Changing a nanobody against a DUF1090 family protein

The target is a DUF1090 family protein from Pseudomonadaceae: MKKYALLLAMMFSVPAFADSALCDGNLQQINDFLKTASKNATGVKVNAVHEYVAKAEAAKKAGNYEECVNQSSQALRVIKKPANR

The starting binder is this nanobody, numbered sequentially along its chain: EVQLVESGGGVVQPGRSLRLSCAASGFNKNVISDHWVRQAPGKGLEWIGNIDDKGKIHYNPSLKSLVTISRDDSTNTLYLQMNSLRAEDTAIYYCARVDDDDDDDDDTFAISWGKGTLVTVSS

Modelled complex:
Amino acid sequence: MKKYALLLAMMFSVPAFADSALCDGNLQQINDFLKTASKNATGVKVNAVHEYVAKAEAAKKAGNYEECVNQSSQALRVIKKPANR
Amino acid sequence: EVQLVESGGGVVQPGRSLRLSCAASGFNKNVISDHWVRQAPGKGLEWIGNIDDKGKIHYNPSLKSLVTISRDDSTNTLYLQMNSLRAEDTAIYYCARVDDDDDDDDDTFAISWGKGTLVTVSS
Repeated sequence: MKKYALLLAMMFSVPAFADSALCDGNLQQINDFLKTASKNATGVKVNAVHEYVAKAEAAKKAGNYEECVNQSSQALRVIKKPANR
Repeated sequence: EVQLVESGGGVVQPGRSLRLSCAASGFNKNVISDHWVRQAPGKGLEWIGNIDDKGKIHYNPSLKSLVTISRDDSTNTLYLQMNSLRAEDTAIYYCARVDDDDDDDDDTFAISWGKGTLVTVSS
């Protein structure tokens, strides 16, 4: 039996666990950015990143790892996307 | 659609090294990050590290001395080098990709997972 139900239950019975690992990874990546940006980037971009991080960390504390991944990914979008195009 | 396929798993003795590969195929709009994650028997998923779209690598601090992540952009392949393997490193290892699948500032992100590759560290 390819055991889709069993394998899906194991893999997808931990979708919150899967998102928790990505939540942790996104937050680590953002923290690395903030360490290098803290002296030279104090504008709107850094403030937006901090707000998304606060929401991601609140979601993580509430066990809402899907929301954590969403909020932390939005922070990474801000970090990745330059102000121009 | 993005597809991720891990390879390189197997049975290895403690103290040995192993390199895992994750081949990505398909089209993405905007890759945010590529991750390595593992799940030991009876445990939750543990984040190992990632590499962002600019090639910068971030590690779980507890694993940083044991692993090295790299990516070959010409082959769209992610690598995980593991050294000094221990029995506790026995796990299914997955790669995952987070990408932004919307050009607008919509809150939509895509997450793709590989099927996993089993590493068994046993004497």

Every structure and shift in binding described here is a computational prediction, not an experimental observation.

Step 1. We begin with F109Y in the binder's CDR3, and the variant is predicted to bind much more weakly. F109 rests against S73, Q74 and R77 on a target helix. Tyrosine adds only a hydroxyl, but the variant cannot be placed reliably on the target, so the contacts leave the loss unexplained. The starting sequence remains our working design.

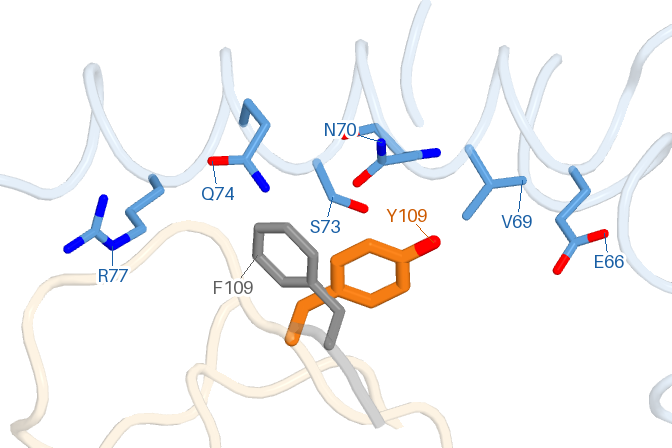
F109Y near target N70, S73, Q74 and R77, with the old side chain gray, the new one orange and target residues blue. Dashes in these pictures mark polar contacts in a single prediction; the text goes by what most predictions agree on, which may be fewer bonds.

Step 2. H35I/D52K/D100A alters all three CDRs and is predicted to bind far more weakly. Binder H35 lies against target L22 and G25, D52 grazes target Q29, and D100 forms a salt bridge with target R77. No dependable complex emerges for the variant. Removing acids and adding a lysine may suit this basic part of the target poorly, and we discard the set.

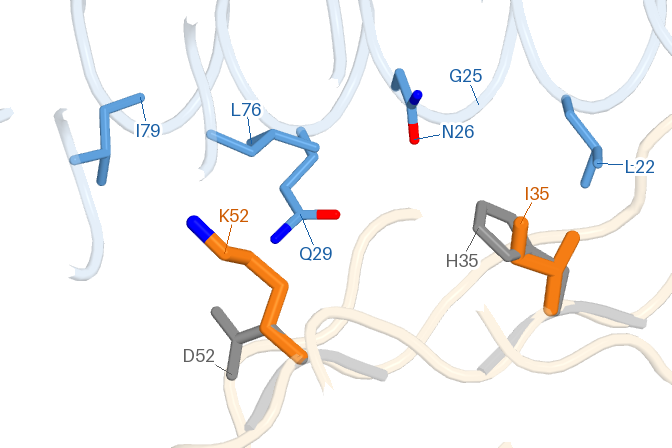
H35I/D52K laid onto the earlier pose, near target L22, G25, N26 and Q29.

Step 3. With D107S/F109R in CDR3, the nanobody is predicted to bind more weakly. Binder D107 hydrogen-bonds to target Q74 and, through the backbone, to N70. The new arrangement is uncertain, but losing an acid and putting arginine where F109 meets target R77 could bring charge repulsion. Neither change is kept.

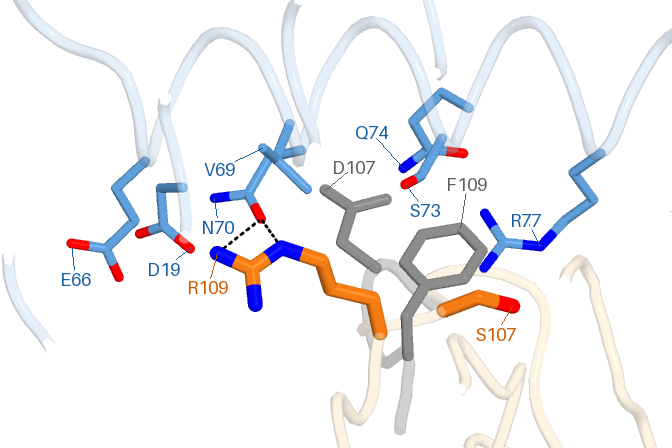
D107S/F109R with target N70, S73, Q74 and R77.

Step 4. Next is N50L/A96V, which is predicted to bind much more weakly. N50 in CDR2 hydrogen-bonds to target Q29, and A96 in CDR3 just reaches target L22. A leucine side chain cannot make that bond, and valine needs more room than alanine. Either might matter, though we have no trustworthy structure to check. The working design stands.

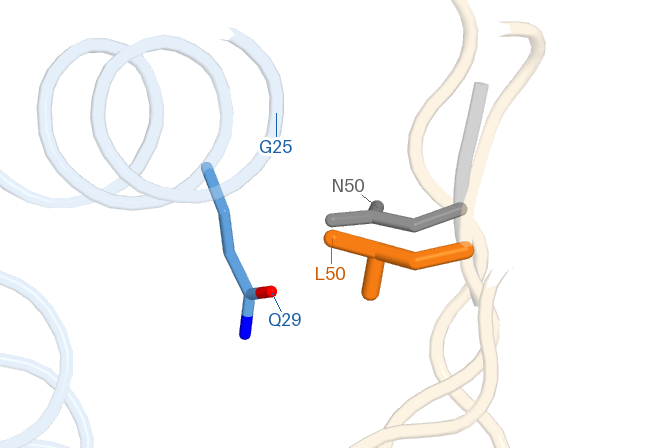
N50L beside target G25 and Q29.

Step 5. For H35T/F109Q, the prediction is far weaker binding. Both changes replace a ring with a polar side chain, in CDR1 against target L22 and G25, and in CDR3 against target S73, Q74 and R77. Lost packing is a possible cause, but the variant's position is unresolved and the effects cannot be separated. We drop both.

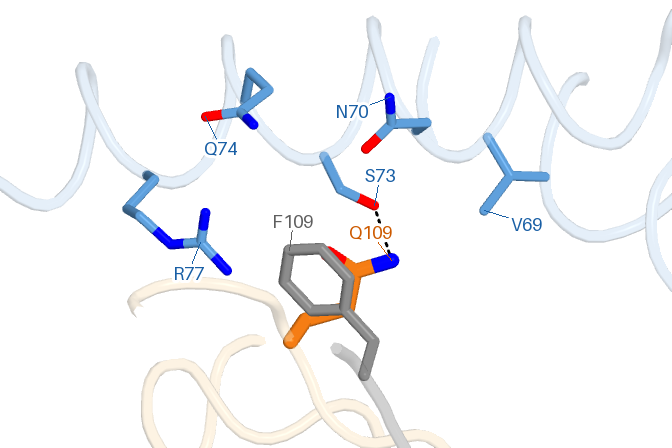
F109Q with target N70, S73, Q74 and R77.

Step 6. K54R/T108R is predicted to bind more tightly. In CDR2, R54 settles against target K80, which the lysine only brushes. In CDR3, threonine's faint contact with target R77 gives way to a salt bridge between R108 and target E67. Framework Y94 also gains contact with target V14. The new charge pair plausibly helps, although neither change is tested alone. This becomes the working design.

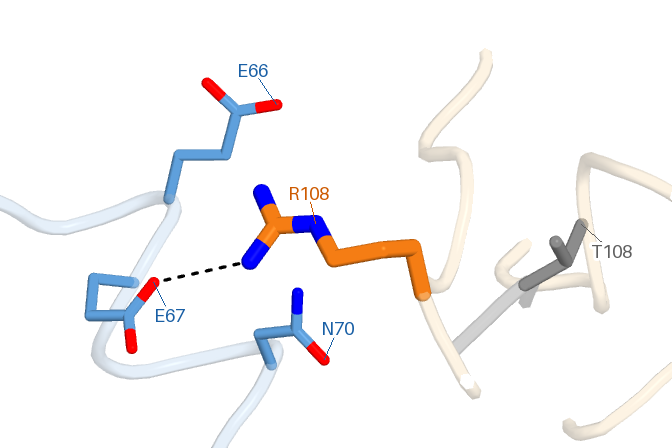
T108R with target E66, E67 and N70.

Step 7. Changing CDR3 by V98Y/R108H/I111G gives a variant predicted to bind much more weakly. Binder V98 sits lightly by target L22, V69 and S73, R108 pairs with target E67, and I111 leans on target V69. With no reliable new structure, we can only infer that tyrosine may crowd the site, histidine weaken the charge pair, or glycine loosen the loop. None is carried forward.

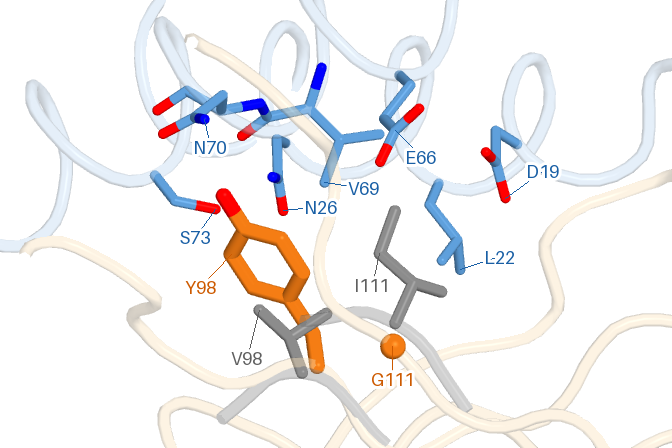
V98Y/I111G laid onto the earlier pose, near target D19, L22, V69 and S73.

Step 8. The CDR2 pair D52G/R54L is predicted to bind more weakly. In the working design both residues touch target K80, D52 through a salt bridge. G52 merely skims target Q29, and L54 finds no lasting partner. Elsewhere, binder S33 gains a hydrogen bond to target N26 and H35 and I111 gain packing, while D107 loses its backbone bond to target Q74. The losses seem to outweigh the gains, and we set the pair aside.

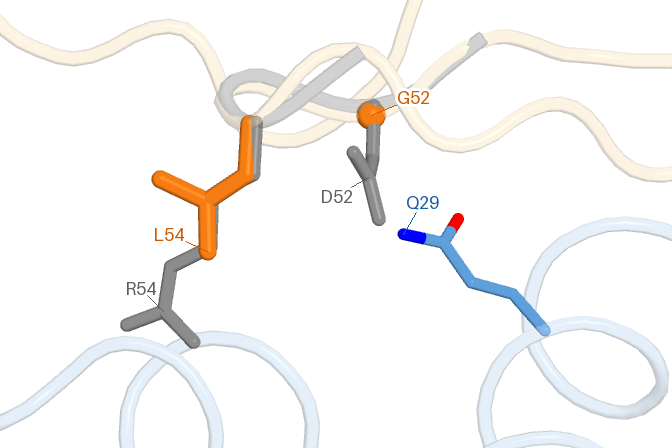
D52G/R54L near target Q29, with the old binder laid onto the new pose.

Step 9. Now comes R54Q/D107W, predicted to bind far more weakly. Binder R54 lies along target K80, while D107 has a backbone hydrogen bond to target Q74 and a salt bridge to R77. Tryptophan replaces that charge with a bulky ring, a possible cause, but the variant has no convincing placement and R54Q may contribute. We keep the working design.

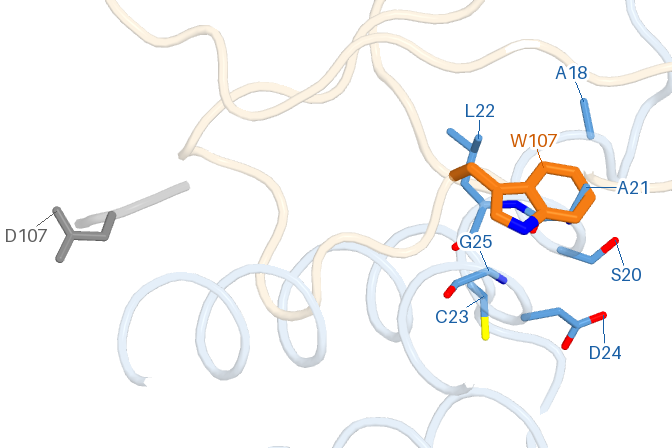
D107W laid onto the earlier pose, with target A18, A21, L22 and G25.

Step 10. We return to F109Y alone, now with R54 and R108 present, and again it is predicted to bind much more weakly. Here binder F109 covers target N70, S73, Q74 and R77. Where the tyrosine would sit is unclear, so the cause stays open and phenylalanine stays in place.

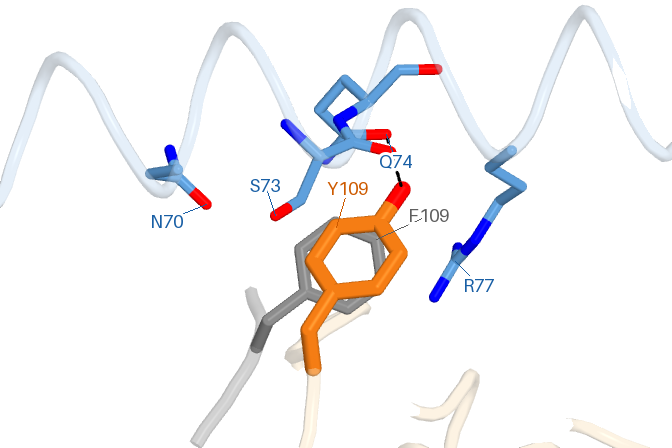
F109Y beside target N70, S73, Q74 and R77.

Step 11. Reversing a CDR2 charge with R54E yields a nanobody predicted to bind more tightly. Arginine presses against target K80, whereas glutamate hardly reaches it, so direct contact does not explain the gain. Electrostatics might, since an acid near lysine replaces repulsion with attraction even without a salt bridge. E54 joins the working design.

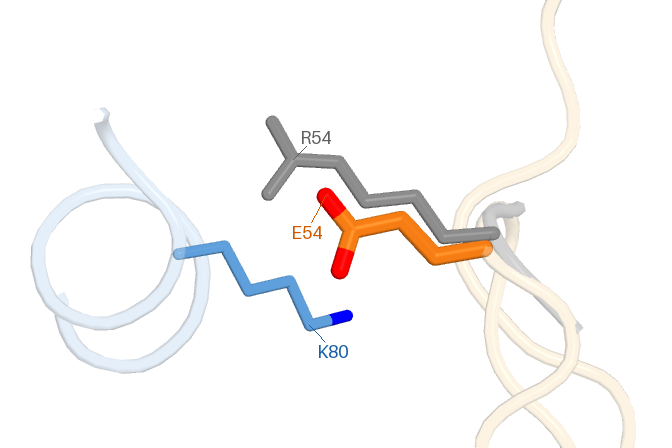
R54E beside target K80.

Step 12. D107L/R108S/F109Y, a continuous stretch of CDR3, is predicted to bind more weakly. L107 touches target Q74 but lacks aspartate's backbone bond to it and the salt bridge to target R77. S108 keeps only a glancing contact with target N70. Y109 rests on target S73 alone, where F109 also engages N70, Q74 and R77. The loop appears to lose much of its hold on the helix, and we leave these changes behind.

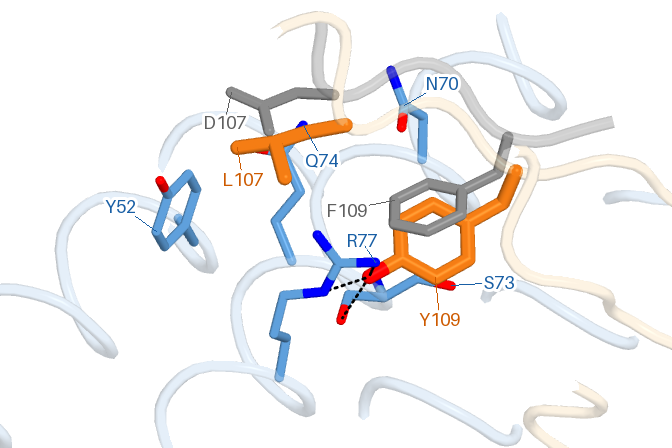
D107L/F109Y with target N70, S73, Q74 and R77.

Step 13. With H58N/V98I/I111S, the design is predicted to bind more tightly. N58 in CDR2 preserves histidine's hydrogen bond and packing with target Q29. In CDR3, the larger I98 sits against target L22 and V69, which valine scarcely reaches, and S111 trades packing on target E66 and V69 for a hydrogen bond to D19. Binder N50 regains its bond to target Q29, while F109 loses packing on target N70. Better hydrophobic fit and new polar bonds may both contribute, and all three changes go forward.

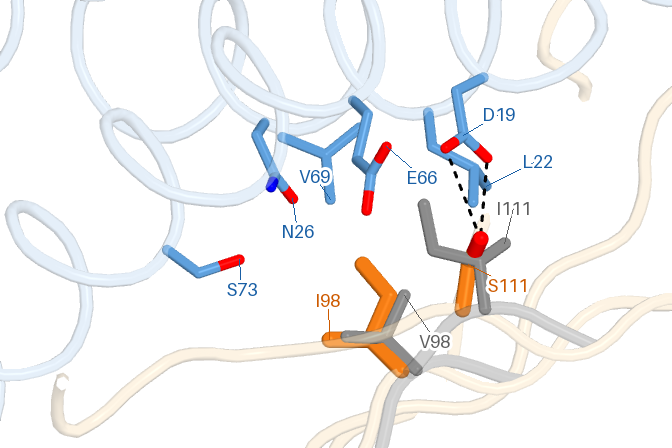
V98I/I111S with target D19, L22, E66 and V69.

Step 14. N50S/Y59N/R108T leads to much weaker predicted binding. In CDR2, N50 hydrogen-bonds to target Q29 and Y59 makes a backbone bond to target Q28, while R108 in CDR3 only grazes target N70 and Q74. Serine may be too short to reach Q29, consistent with the loss when N50 is replaced in step 4. Both steps involve other changes and uncertain structures, however. The working design is unchanged.

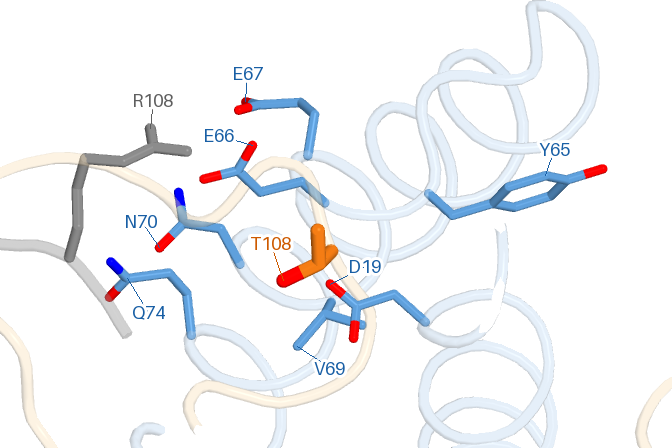
R108T laid onto the earlier pose, near target E66, E67, N70 and Q74.

Step 15. After N58G/Y59M/F109G, the nanobody is predicted to bind about as tightly as before. Binder G58 loses the hydrogen bond to target Q29, and G109 loses the ring's packing on target S73, Q74 and R77. Yet backbone bonds persist from M59 to target Q28 and from G109 to target N70, and binder D100 regains its salt bridge to target R77. These may compensate, suggesting that the ring is dispensable in this setting. We do not adopt the changes.

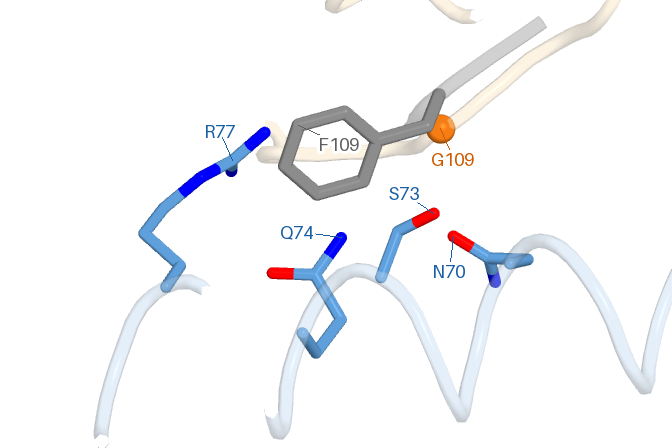
F109G with target N70, S73, Q74 and R77.

Step 16. D107L/F109Y leaves predicted binding essentially unchanged. Binder L107 keeps the backbone bond to target Q74 and swaps the salt bridge with R77 for packing, while Y109 reproduces phenylalanine's contacts. Unlike in step 12, R108 is retained and the step 13 changes are present, and either difference could explain the tolerance. The working design stays as it is.

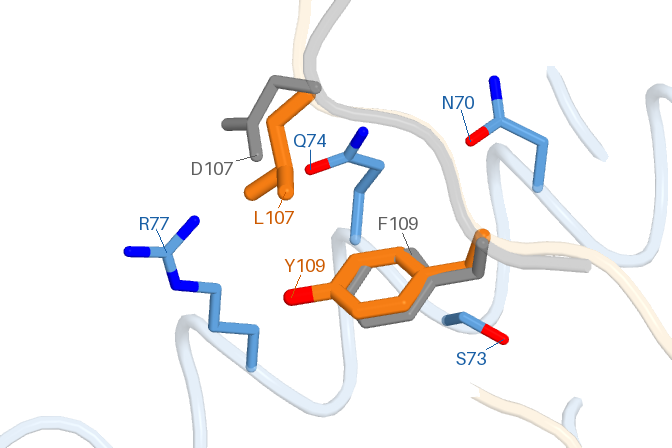
D107L/F109Y beside target N70, S73, Q74 and R77.

Step 17. N28S/V31D/F109Y is predicted to bind more tightly. In CDR1, position 28 has no stable target contact before or after, but D31 forms a salt bridge with target K80 where valine has no steady partner. Binder Y109 keeps the backbone bond to target N70 and the packing on S73, Q74 and R77. The new salt bridge is the likeliest explanation, though it is not isolated. We keep all three changes.

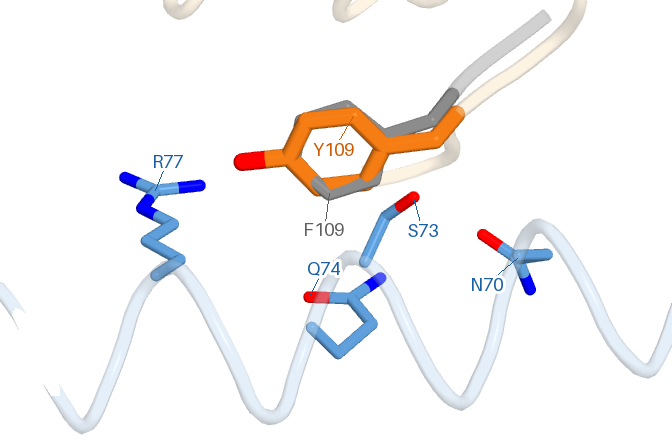
F109Y with target N70, S73, Q74 and R77.

The step 17 design is the best overall. It carries N28S/V31D/K54E/H58N/V98I/T108R/F109Y/I111S, has a confidently modelled interface, and is predicted to bind much more tightly than the start.

Its sequence is: EVQLVESGGGVVQPGRSLRLSCAASGFSKNDISDHWVRQAPGKGLEWIGNIDDEGKINYNPSLKSLVTISRDDSTNTLYLQMNSLRAEDTAIYYCARIDDDDDDDDDRYASSWGKGTLVTVSS

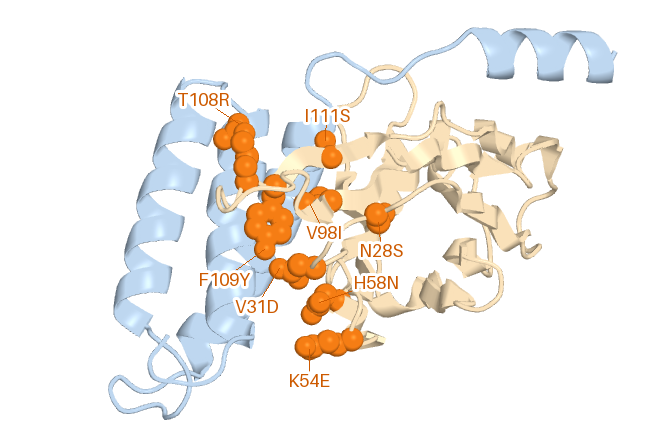
The final complex, with the target pale blue, the binder pale orange and side chains that differ from the start as orange spheres.

So what does this target want? The predictions favor acids facing its basic residues: binder D31 and D53 at target K80, with E54 as the only change that helps when tested alone, and binder D100 and D107 at target R77. Target E67 takes the opposite charge, binder R108.

Around target A18, A21, L22 and V69, they favor nonpolar surface, supplied by framework V37, L45, W47 and W113 and by A96 and I98 in CDR3. Small polar side chains complete the fit, with binder N50 and N58 bonding to target Q29, and S111 to target D19.

Binder position 109 depends on context. Tyrosine alone is strongly disfavored in the earlier designs, but tyrosine and even glycine are tolerated in later combinations that retain the backbone bond to target N70.

The predictions argue against stripping several polar contacts from target R77, K80 and their neighbors, replacing binder H35 or N50, and putting large aromatics at binder positions 98 or 107. Those warnings come from combined changes, so each remains tentative.